Minibinder mutations against a vacuolar ATPase F subunit

The target is the vacuolar H+-transporting two-sector ATPase F subunit from Vulcanisaeta.

Target sequence: MSENVRAVVLGDEHTVYTFKLLGFEGRVINENENILAIIKELSVEEGVGAILITSNLVDRVREDFDKLRMKMRKPMLIEIPSLREMKFKEVNYLAILRSVLGI

Starting binder sequence: GTPEEHKFLDEEAAKLVNILIGVADHILKLIKAGGLPQFLDEFNEVKGKFASVAYRLAVDGKTLTVEEKKQVLKDLHDIFKDFVKVYNKVEDAS

Structure prediction before any mutation:
Amino acid sequence: MSENVRAVVLGDEHTVYTFKLLGFEGRVINENENILAIIKELSVEEGVGAILITSNLVDRVREDFDKLRMKMRKPMLIEIPSLREMKFKEVNYLAILRSVLGI
Amino acid sequence: GTPEEHKFLDEEAAKLVNILIGVADHILKLIKAGGLPQFLDEFNEVKGKFASVAYRLAVDGKTLTVEEKKQVLKDLHDIFKDFVKVYNKVEDAS
């Protein structure tokens, strides 16, 4: 029942909403909220294995985030694209397959 | 399915695929740097699942229905969780 790992997305409303539809947990972060404190709170919650943070949020605390990432081995901290990358471009899945397979 | 639904699902799949590439690379580097080859079999099993989905997208991607694309996203989400489980094991051992 509780063996499933939790993955939590921190970001803007659009990013969080879309990732929640995919089964991720999410929390919308306002510009007045302390990103590093939130990451630290989540990192001690049961079952949280990954925290995904949008680049615009990471940029606000870049130096401290990098230090925290080096110090805190778990959960995995993953930077993901921000809202500034909203325009979809067609993905070349053949190139991605080659990358995954090492071809 | 509508063009808007397809666009949304395509964009989310692309985002998740790119996240998975980065996660897989990170885990592999950790295994190598830690001298932990005992995790390679499990890591490669998950990587194989990822490759299978990427292959389906490469071959069939333009013909998938909305429901099939939703299943692809569920599969990618499950693969993400499987990689995190491998990462946790590697970190526990290091």
């Amino acid at each position: 029942m509780s063996e499933n790992v939790r993955a939590v997305v921190l970001g803007d409303e659009h990013t969080v909403y879309t990732f929640k539809l995919l089964g991720f947990e999410g929390r919308v972060i306002n510009e007045n909220e302390n990103i590093l404190a939130i990451i630290k709170e989540l990192s001690v919650e049961e079952g949280v294995g990954a925290i995904l943070i949008t680049s615009n949020l990471v940029d606000r605390v870049r130096e401290d985030f990098d230090k925290l990432r080096m110090k805190m081995r778990k959960p995995m901290l993953i930077e993901i694209p921000s809202l500034r990358e909203m325009k979809f471009k067609e993905v070349n899945y053949l190139a991605i397959l080659r990358s995954v397979l090492g071809i | 399915g509508t063009p808007e639904e397809h666009k949304f699902l395509d964009e989310e799949a692309a985002k998740l695929v790119n996240i998975l590439i980065g996660v897989a690379d990170h885990i592999l580097k950790l295994i190598k740097a830690g001298g932990l080859p005992q995790f390679l079999d499990e890591f490669n099993e998950v990587k194989g699942k990822f490759a299978s989905v990427a292959y389906r997208l490469a071959v069939d991607g333009k013909t998938l229905t909305v429901e099939e694309k939703k299943q692809v996203l569920k599969d990618l989400h499950d693969i993400f969780k499987d990689f995190v489980k491998v990462y946790n094991k590697v970190e526990d051992a290091s």

All structures and effects described here are computed predictions, unverified by experiment.

Q: Should the binder mutations Glu12→Asp, Lys47→Leu, Tyr87→Lys and Glu91→Asp go into affinity maturation?

A: No; they are predicted to undermine binding severely, so the starting design remains the parent sequence. The original residues touch target Leu22, Arg73, Lys74, Met76 and Val100, with binder Lys47 and Tyr87 hydrogen-bonding to the target backbone. The candidate cannot be placed reliably, leaving the cause unclear.

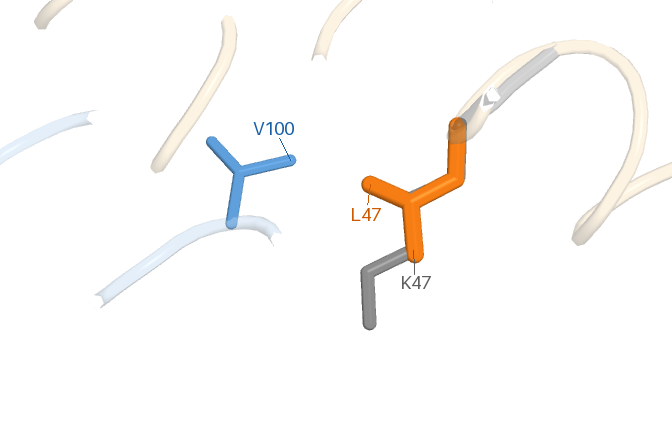
Lys47→Leu is overlaid on the parent pose near target Val100, with the old side chain gray, the new one orange and the target blue. Here and below, any dashes link polar atoms that lie close in one sampled model; some don't hold up in repeat predictions, and the text doesn't count them.

Q: Does Val84→Leu leave the binder's affinity intact?

A: No, predicted affinity drops sharply. Val84, on binder helix 3, rests against target Val5 and Gly49. Leucine is also hydrophobic but yields no dependable pose, suggesting too little room for a longer side chain.

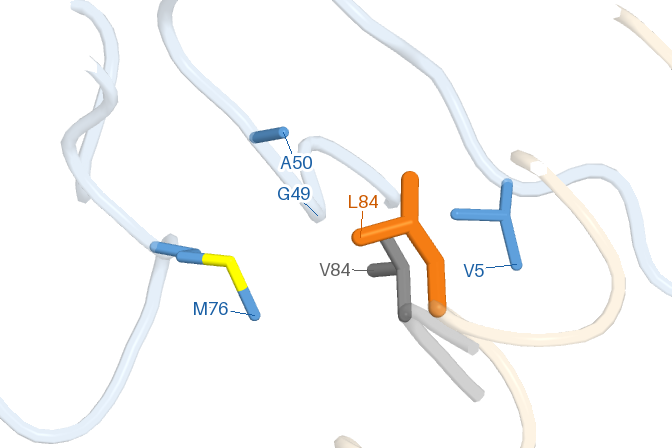
Val84→Leu is shown with target Val5, Gly49, Ala50 and Met76.

Q: Are Asp10→Gln, Asp25→Ala and Asn88→Asp together deleterious to binding?

A: Yes, they are predicted to be deleterious. Binder Asp10 only grazes the target and Asp25 makes no lasting contact, while Asn88 lies against target Lys74. The candidate's placement is uncertain, and these contacts do not explain the loss.

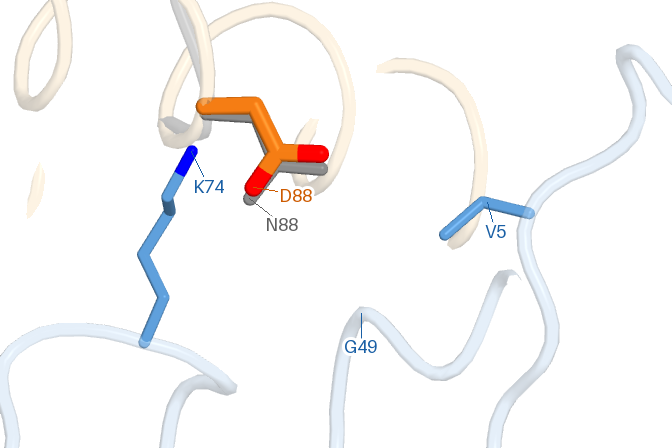
Asn88→Asp is overlaid on the parent pose near target Val5, Gly49 and Lys74.

Q: Do Ile21→Tyr, Phe80→Asn and Tyr87→Arg make the binder stick better?

A: No, modelled binding is far worse, with no convincing pose. In the parent sequence, Ile21 meets target Ile96, Tyr87 meets target Met76, and Phe80 covers target Ala7, Phe24, Ala50, Leu52 and Ile78. Polar asparagine probably suits that greasy patch poorly, though its effect is not isolated.

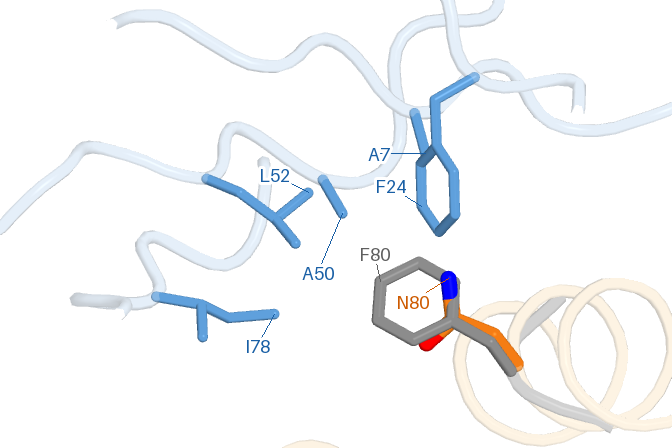
Phe80→Asn is overlaid on the parent pose among target Ala7, Phe24, Ala50, Leu52 and Ile78.

Q: Should Lys15→Leu go into affinity maturation?

A: Yes; it is predicted to boost binding greatly, and this candidate becomes the parent sequence. Lys15, on binder helix 1, has no stable partner, whereas leucine nestles among target Phe19, Pro81, Leu83 and Met86. Burying these nonpolar surfaces likely drives the gain. Binder Asp10 and His77 also acquire hydrogen bonds to the target.

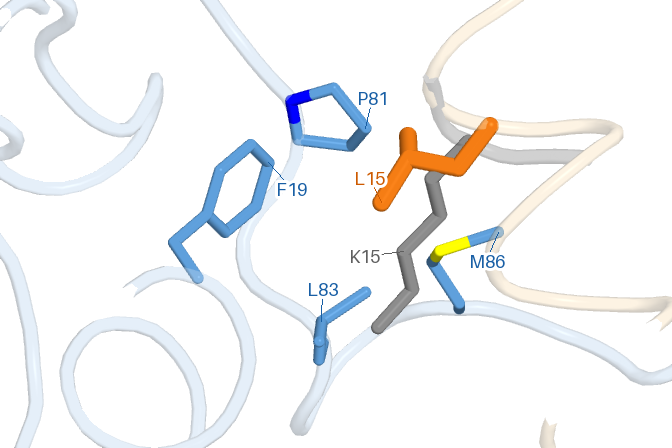
Lys15→Leu is shown with target Phe19, Pro81, Leu83 and Met86.

Q: Does Glu91→Met leave affinity intact?

A: No, computed affinity drops. Methionine, near the end of binder helix 3, keeps the packing against target Arg73 and Lys74 and a backbone hydrogen bond. Being uncharged, it gives up the salt bridge to target Arg73, which may matter in this parent sequence, although contacts also shift elsewhere.

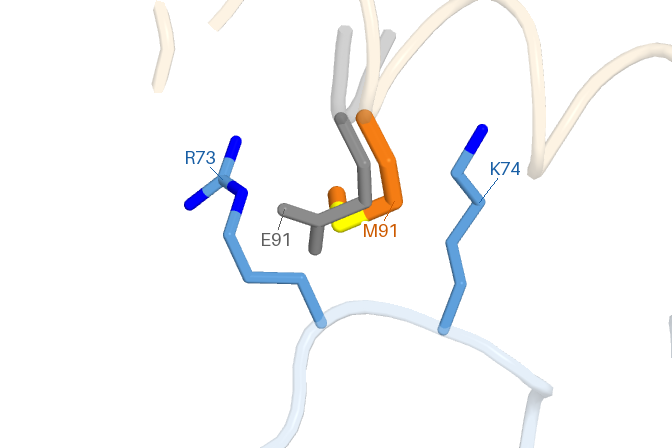
Glu91→Met is shown with target Arg73 and Lys74.

Q: Is combining Ile21→Val, Ala54→Leu and Lys81→Ile deleterious to binding?

A: No; it is predicted to be advantageous, and all three join the parent sequence. On binder helix 2, Ala54 reaches only target Leu97, while leucine spans Ile96, Leu97 and Val100 on that target helix. Binder positions 21 and 81 loosen their contacts, so fuller packing at 54 is a plausible but unproven explanation.

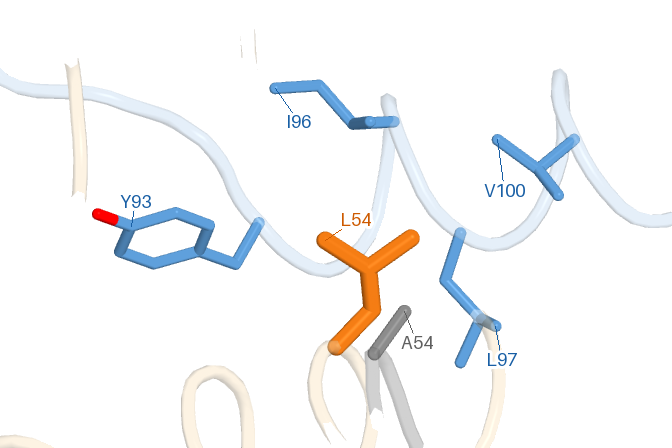
Ala54→Leu is shown with target Tyr93, Ile96, Leu97 and Val100.

Q: Does Phe80→Trp help the binder hold the target?

A: No, predicted binding becomes much worse. Tryptophan retains target Ala7, Phe24 and Ala50 but loses Leu52 and Ile78, and contacts along binder helix 1 rearrange. The larger ring probably cannot settle into the same space.

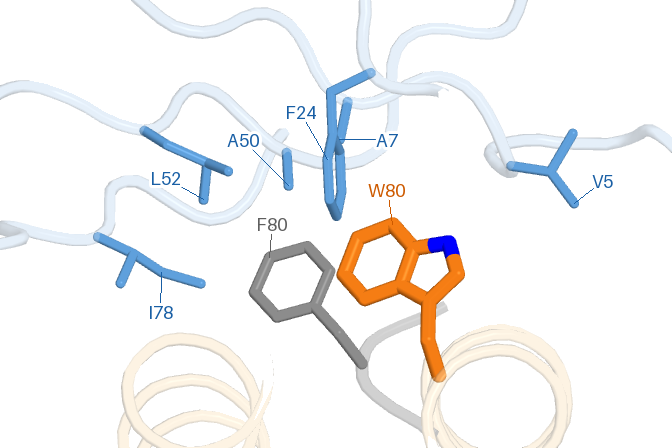
Phe80→Trp is shown with target Val5, Ala7, Phe24, Ala50, Leu52 and Ile78.

Q: Should Glu11→Val, Ile27→Trp, Ile81→Met and Lys85→Phe be carried forward?

A: No; they are expected to undermine binding. Binder Trp27 engages target Met76 more fully, and binder Met81 lies along target Val5, Arg6 and Ala7, while positions 11 and 85 keep their partners. However, binder Phe80 loses target Ala7 and Ala50, so the added bulk may disturb existing packing.

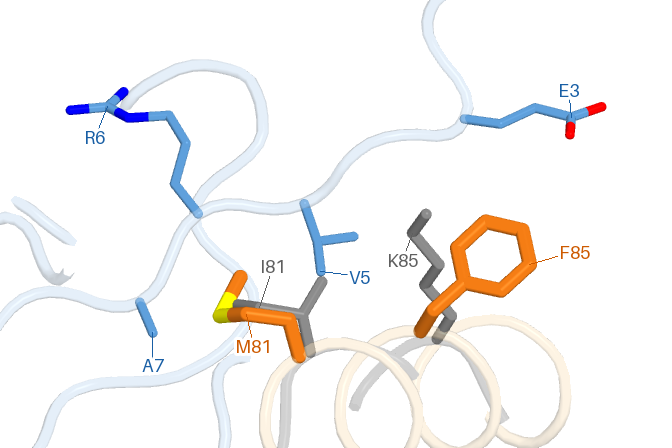
Ile81→Met and Lys85→Phe are shown with target Glu3, Val5, Arg6 and Ala7.

Q: Is affinity preserved with Ala13→Val, Ala14→Leu, Ile19→Tyr and Asn88→Gln?

A: No, predicted affinity falls steeply, and no reliable pose emerges. Binder Ala14 sits against target Phe88 and Val91, and binder Ile19 against target Phe19 and Ile80. Enlarging them could crowd the interface, but the four effects cannot be separated.

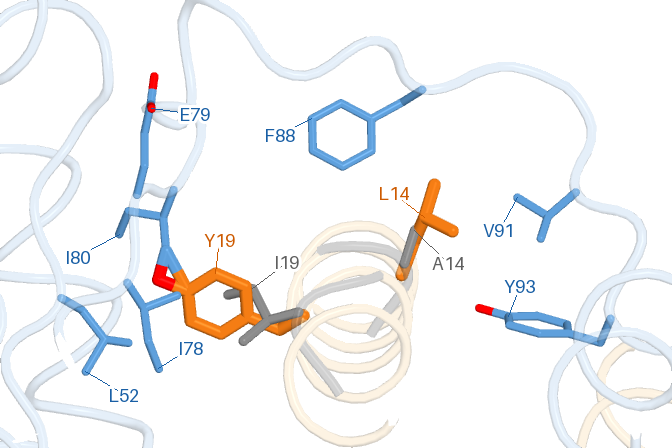
Ile19→Tyr and Ala14→Leu are shown with target Leu52, Ile78, Glu79, Ile80, Phe88, Val91 and Tyr93.

Q: Is Leu16→Met deleterious to binding?

A: No, it is predicted to be neutral, and the parent sequence stands. Methionine preserves the contact with target Phe24 and adds target Leu22, apparently doing much the same hydrophobic job as leucine.

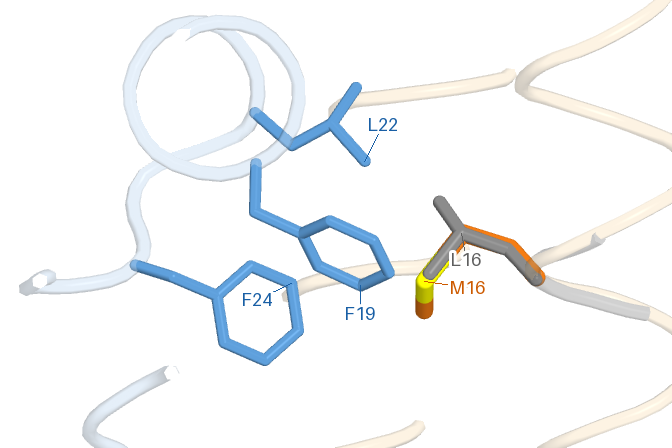
Leu16→Met is shown with target Phe19, Leu22 and Phe24.

Q: Do Lys47→Tyr, Phe80→Ser and Ser94→Glu make the binder stick better?

A: No, computed binding is far worse. Binder Tyr47 still meets target Val100, and binder Glu94 gains a salt bridge to target Arg73. Yet binder Ser80 merely brushes target Phe24, and uncovering that hydrophobic patch probably outweighs the new charge pair.

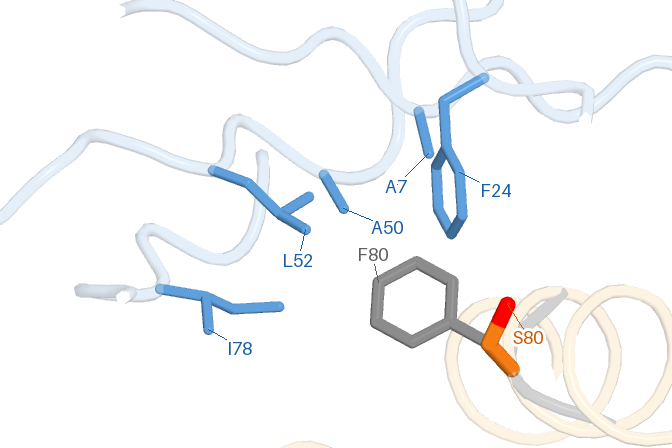
Phe80→Ser is shown with target Ala7, Phe24, Ala50, Leu52 and Ile78.

Q: Should Leu15→Met, Val21→Tyr, Lys47→Val and Phe80→Leu go into affinity maturation?

A: They are optional; predicted binding is about the same, and they are not kept. Binder Met15 retains leucine's partners, and Tyr21 reaches target Ser99, Val100 and Ile103. Binder Val47 draws away from target Val100, and binder Leu80 holds only target Phe24. Gains and losses may cancel.

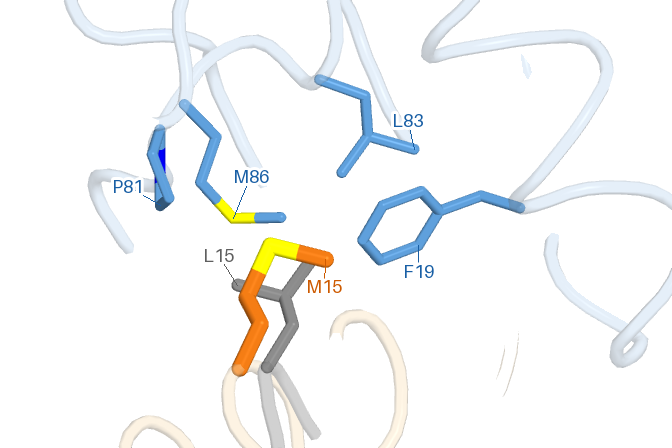
Leu15→Met is shown with target Phe19, Pro81, Leu83 and Met86.

Q: Do Phe8→Lys, Glu11→Lys, Leu28→Phe and Ile81→Leu leave affinity unchanged?

A: No, predicted affinity actually increases, and all four enter the parent sequence. Binder Lys11 keeps target Phe88 and adds hydrogen bonds to the target loop backbone at Leu83 and Met86. Binder Phe28 gains target Ile103, and binder Leu81 settles against target Val5, while position 8 releases target Thr18. No single mutation can take the credit.

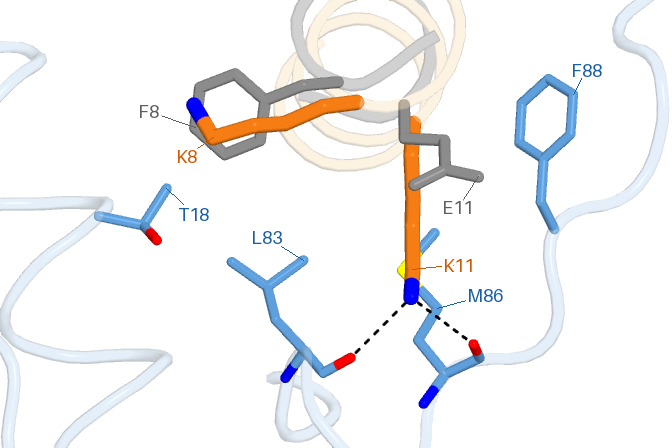
Glu11→Lys and Phe8→Lys are shown with target Thr18, Leu83, Met86 and Phe88.

Q: Are Leu81→Ile, Glu91→Met and Ser94→Asn together deleterious?

A: No, their modelled effect is neutral, and the parent sequence stays. Binder positions 81 and 94 keep similar contacts. Position 91 again loses its salt bridge to target Arg73, this time without evident cost, so that bridge's value seems to depend on context.

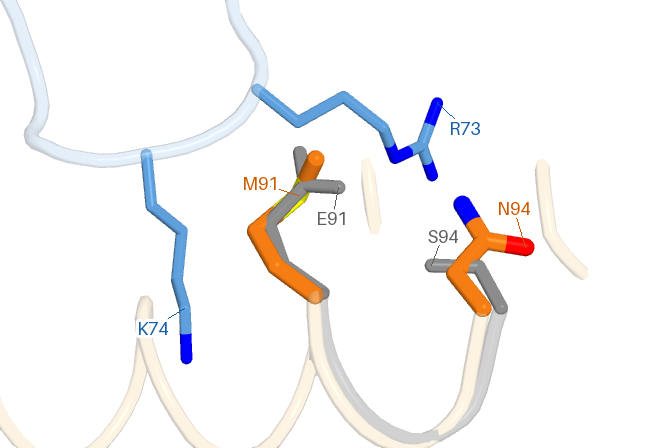
Glu91→Met and Ser94→Asn are shown with target Arg73 and Lys74.

Q: Does the binder hold on better with Lys11→Glu, His26→Tyr and Glu91→Met?

A: No, predicted binding stays roughly level, and none is adopted. Binder position 11 loses its hydrogen bonds and 91 its salt bridge, while Tyr26 gains contact with target Met76 and binder Met91 forms a backbone hydrogen bond to target Arg73. Either the new contacts compensate or the lost ones contribute little.

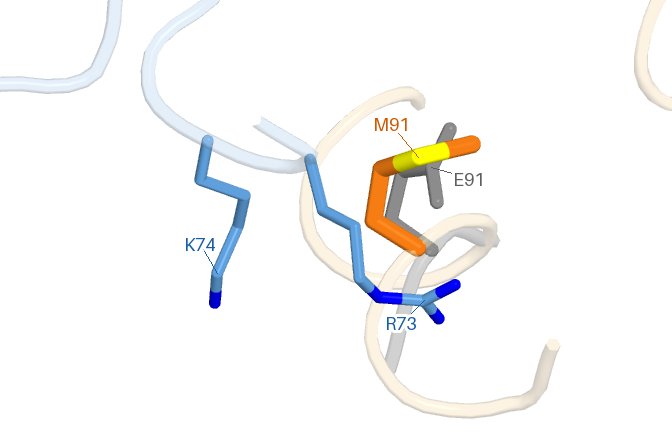
Glu91→Met is shown beside target Arg73 and Lys74.

Q: Should Asp10→Pro, Leu16→Phe, Lys47→Val and Lys85→Tyr be carried forward?

A: No; they are predicted to weaken binding greatly. Replacing the two binder lysines removes hydrogen bonds to the backbone of target Ile103 and Glu3, with binder Tyr85 moving onto target Ser2. Binder Phe16 adds target Leu22. Binder Pro10 still touches target Phe88, but proline may strain helix 1. Any of these changes could contribute.

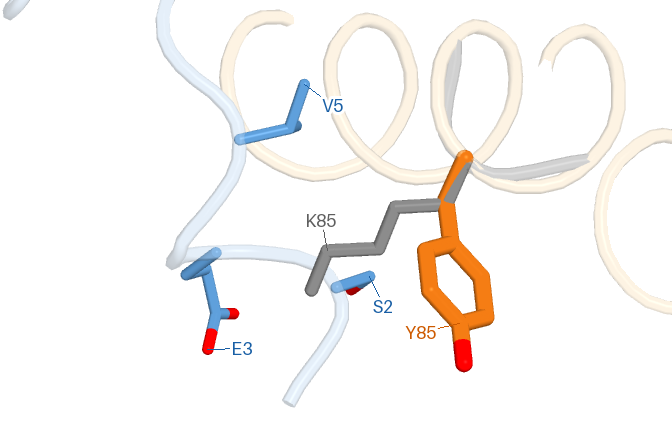
Lys85→Tyr is shown with target Ser2, Glu3 and Val5.

Q: Does Ala13→Ser leave affinity intact?

A: Yes, computed affinity is intact, and the parent sequence keeps alanine. Both small side chains only skim target Tyr93, so the added hydroxyl probably has little to act on.

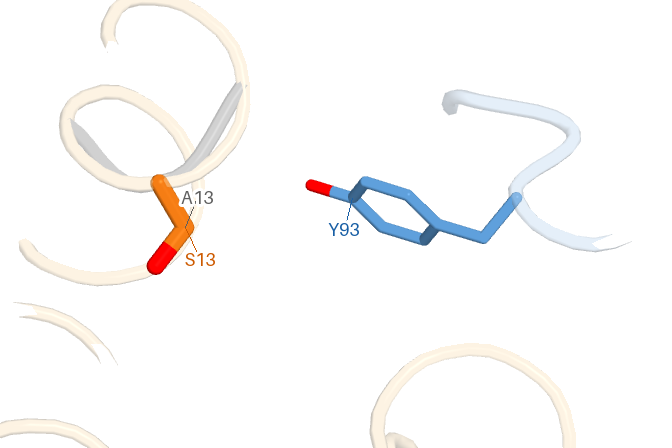
Ala13→Ser is shown with target Tyr93.

Q: Is combining Ile19→Leu, Asp25→Leu and Val84→Asn deleterious to binding?

A: Yes, it is predicted to be strongly deleterious. Binder position 19 shifts from target Phe19 and Ile80 to Phe24 and Leu52, and position 84 trades nonpolar packing for a hydrogen bond to the backbone of target Asn4. Binder Lys11 also loses its hydrogen bonds. The firmer contact between binder Leu25 and target Ile103 apparently cannot compensate.

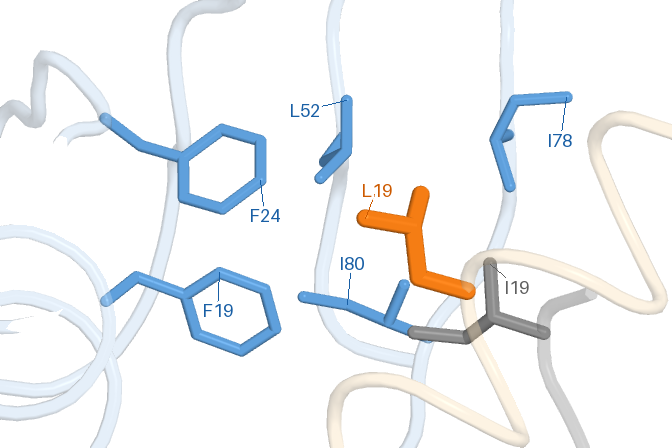
Ile19→Leu is shown with target Phe19, Phe24, Leu52, Ile78 and Ile80.

The best design overall carries Phe8→Lys, Glu11→Lys, Lys15→Leu, Ile21→Val, Leu28→Phe, Ala54→Leu and Lys81→Leu. Its interface is modelled with confidence, and it is predicted to bind far better than the start.

Final binder sequence: GTPEEHKKLDKEAALLVNILVGVADHIFKLIKAGGLPQFLDEFNEVKGKFASVLYRLAVDGKTLTVEEKKQVLKDLHDIFLDFVKVYNKVEDAS

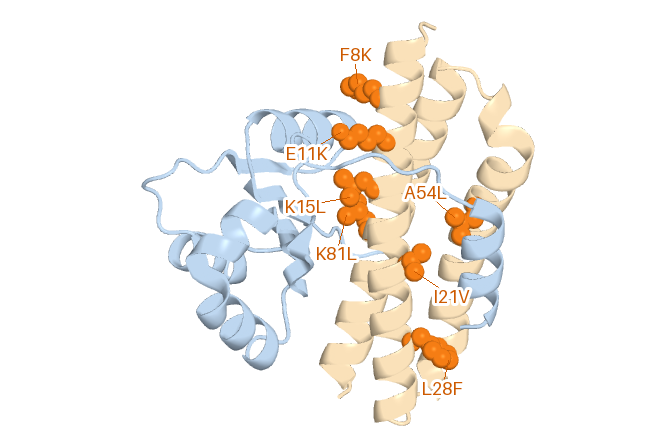
The final complex shows the target in pale blue and the binder in pale orange, with side chains that differ from the start as orange spheres.

The predictions favor hydrophobic side chains of well-matched size on all three binder helices. The clearest case is leucine at binder position 15, facing target Phe19, Pro81, Leu83 and Met86, with methionine tolerated in one combination. Binder position 80 favors phenylalanine against the patch around target Phe24, Leu52 and Ile78, although leucine passes alongside other mutations, and position 84 favors compact valine. Binder Leu54, Phe28 and Lys11 extend the interface along the target's C-terminal region, but are supported only as members of groups. The salt bridge from binder Glu91 seems useful in one setting and dispensable in others.

The predictions disfavor lysine at binder position 15, tryptophan at 80 and leucine at 84. On the weaker evidence of combined mutations, they also disfavor polar residues at 80 or 84, extra bulk at 14 and 19, a positive charge in place of Tyr87, and proline in the middle of helix 1.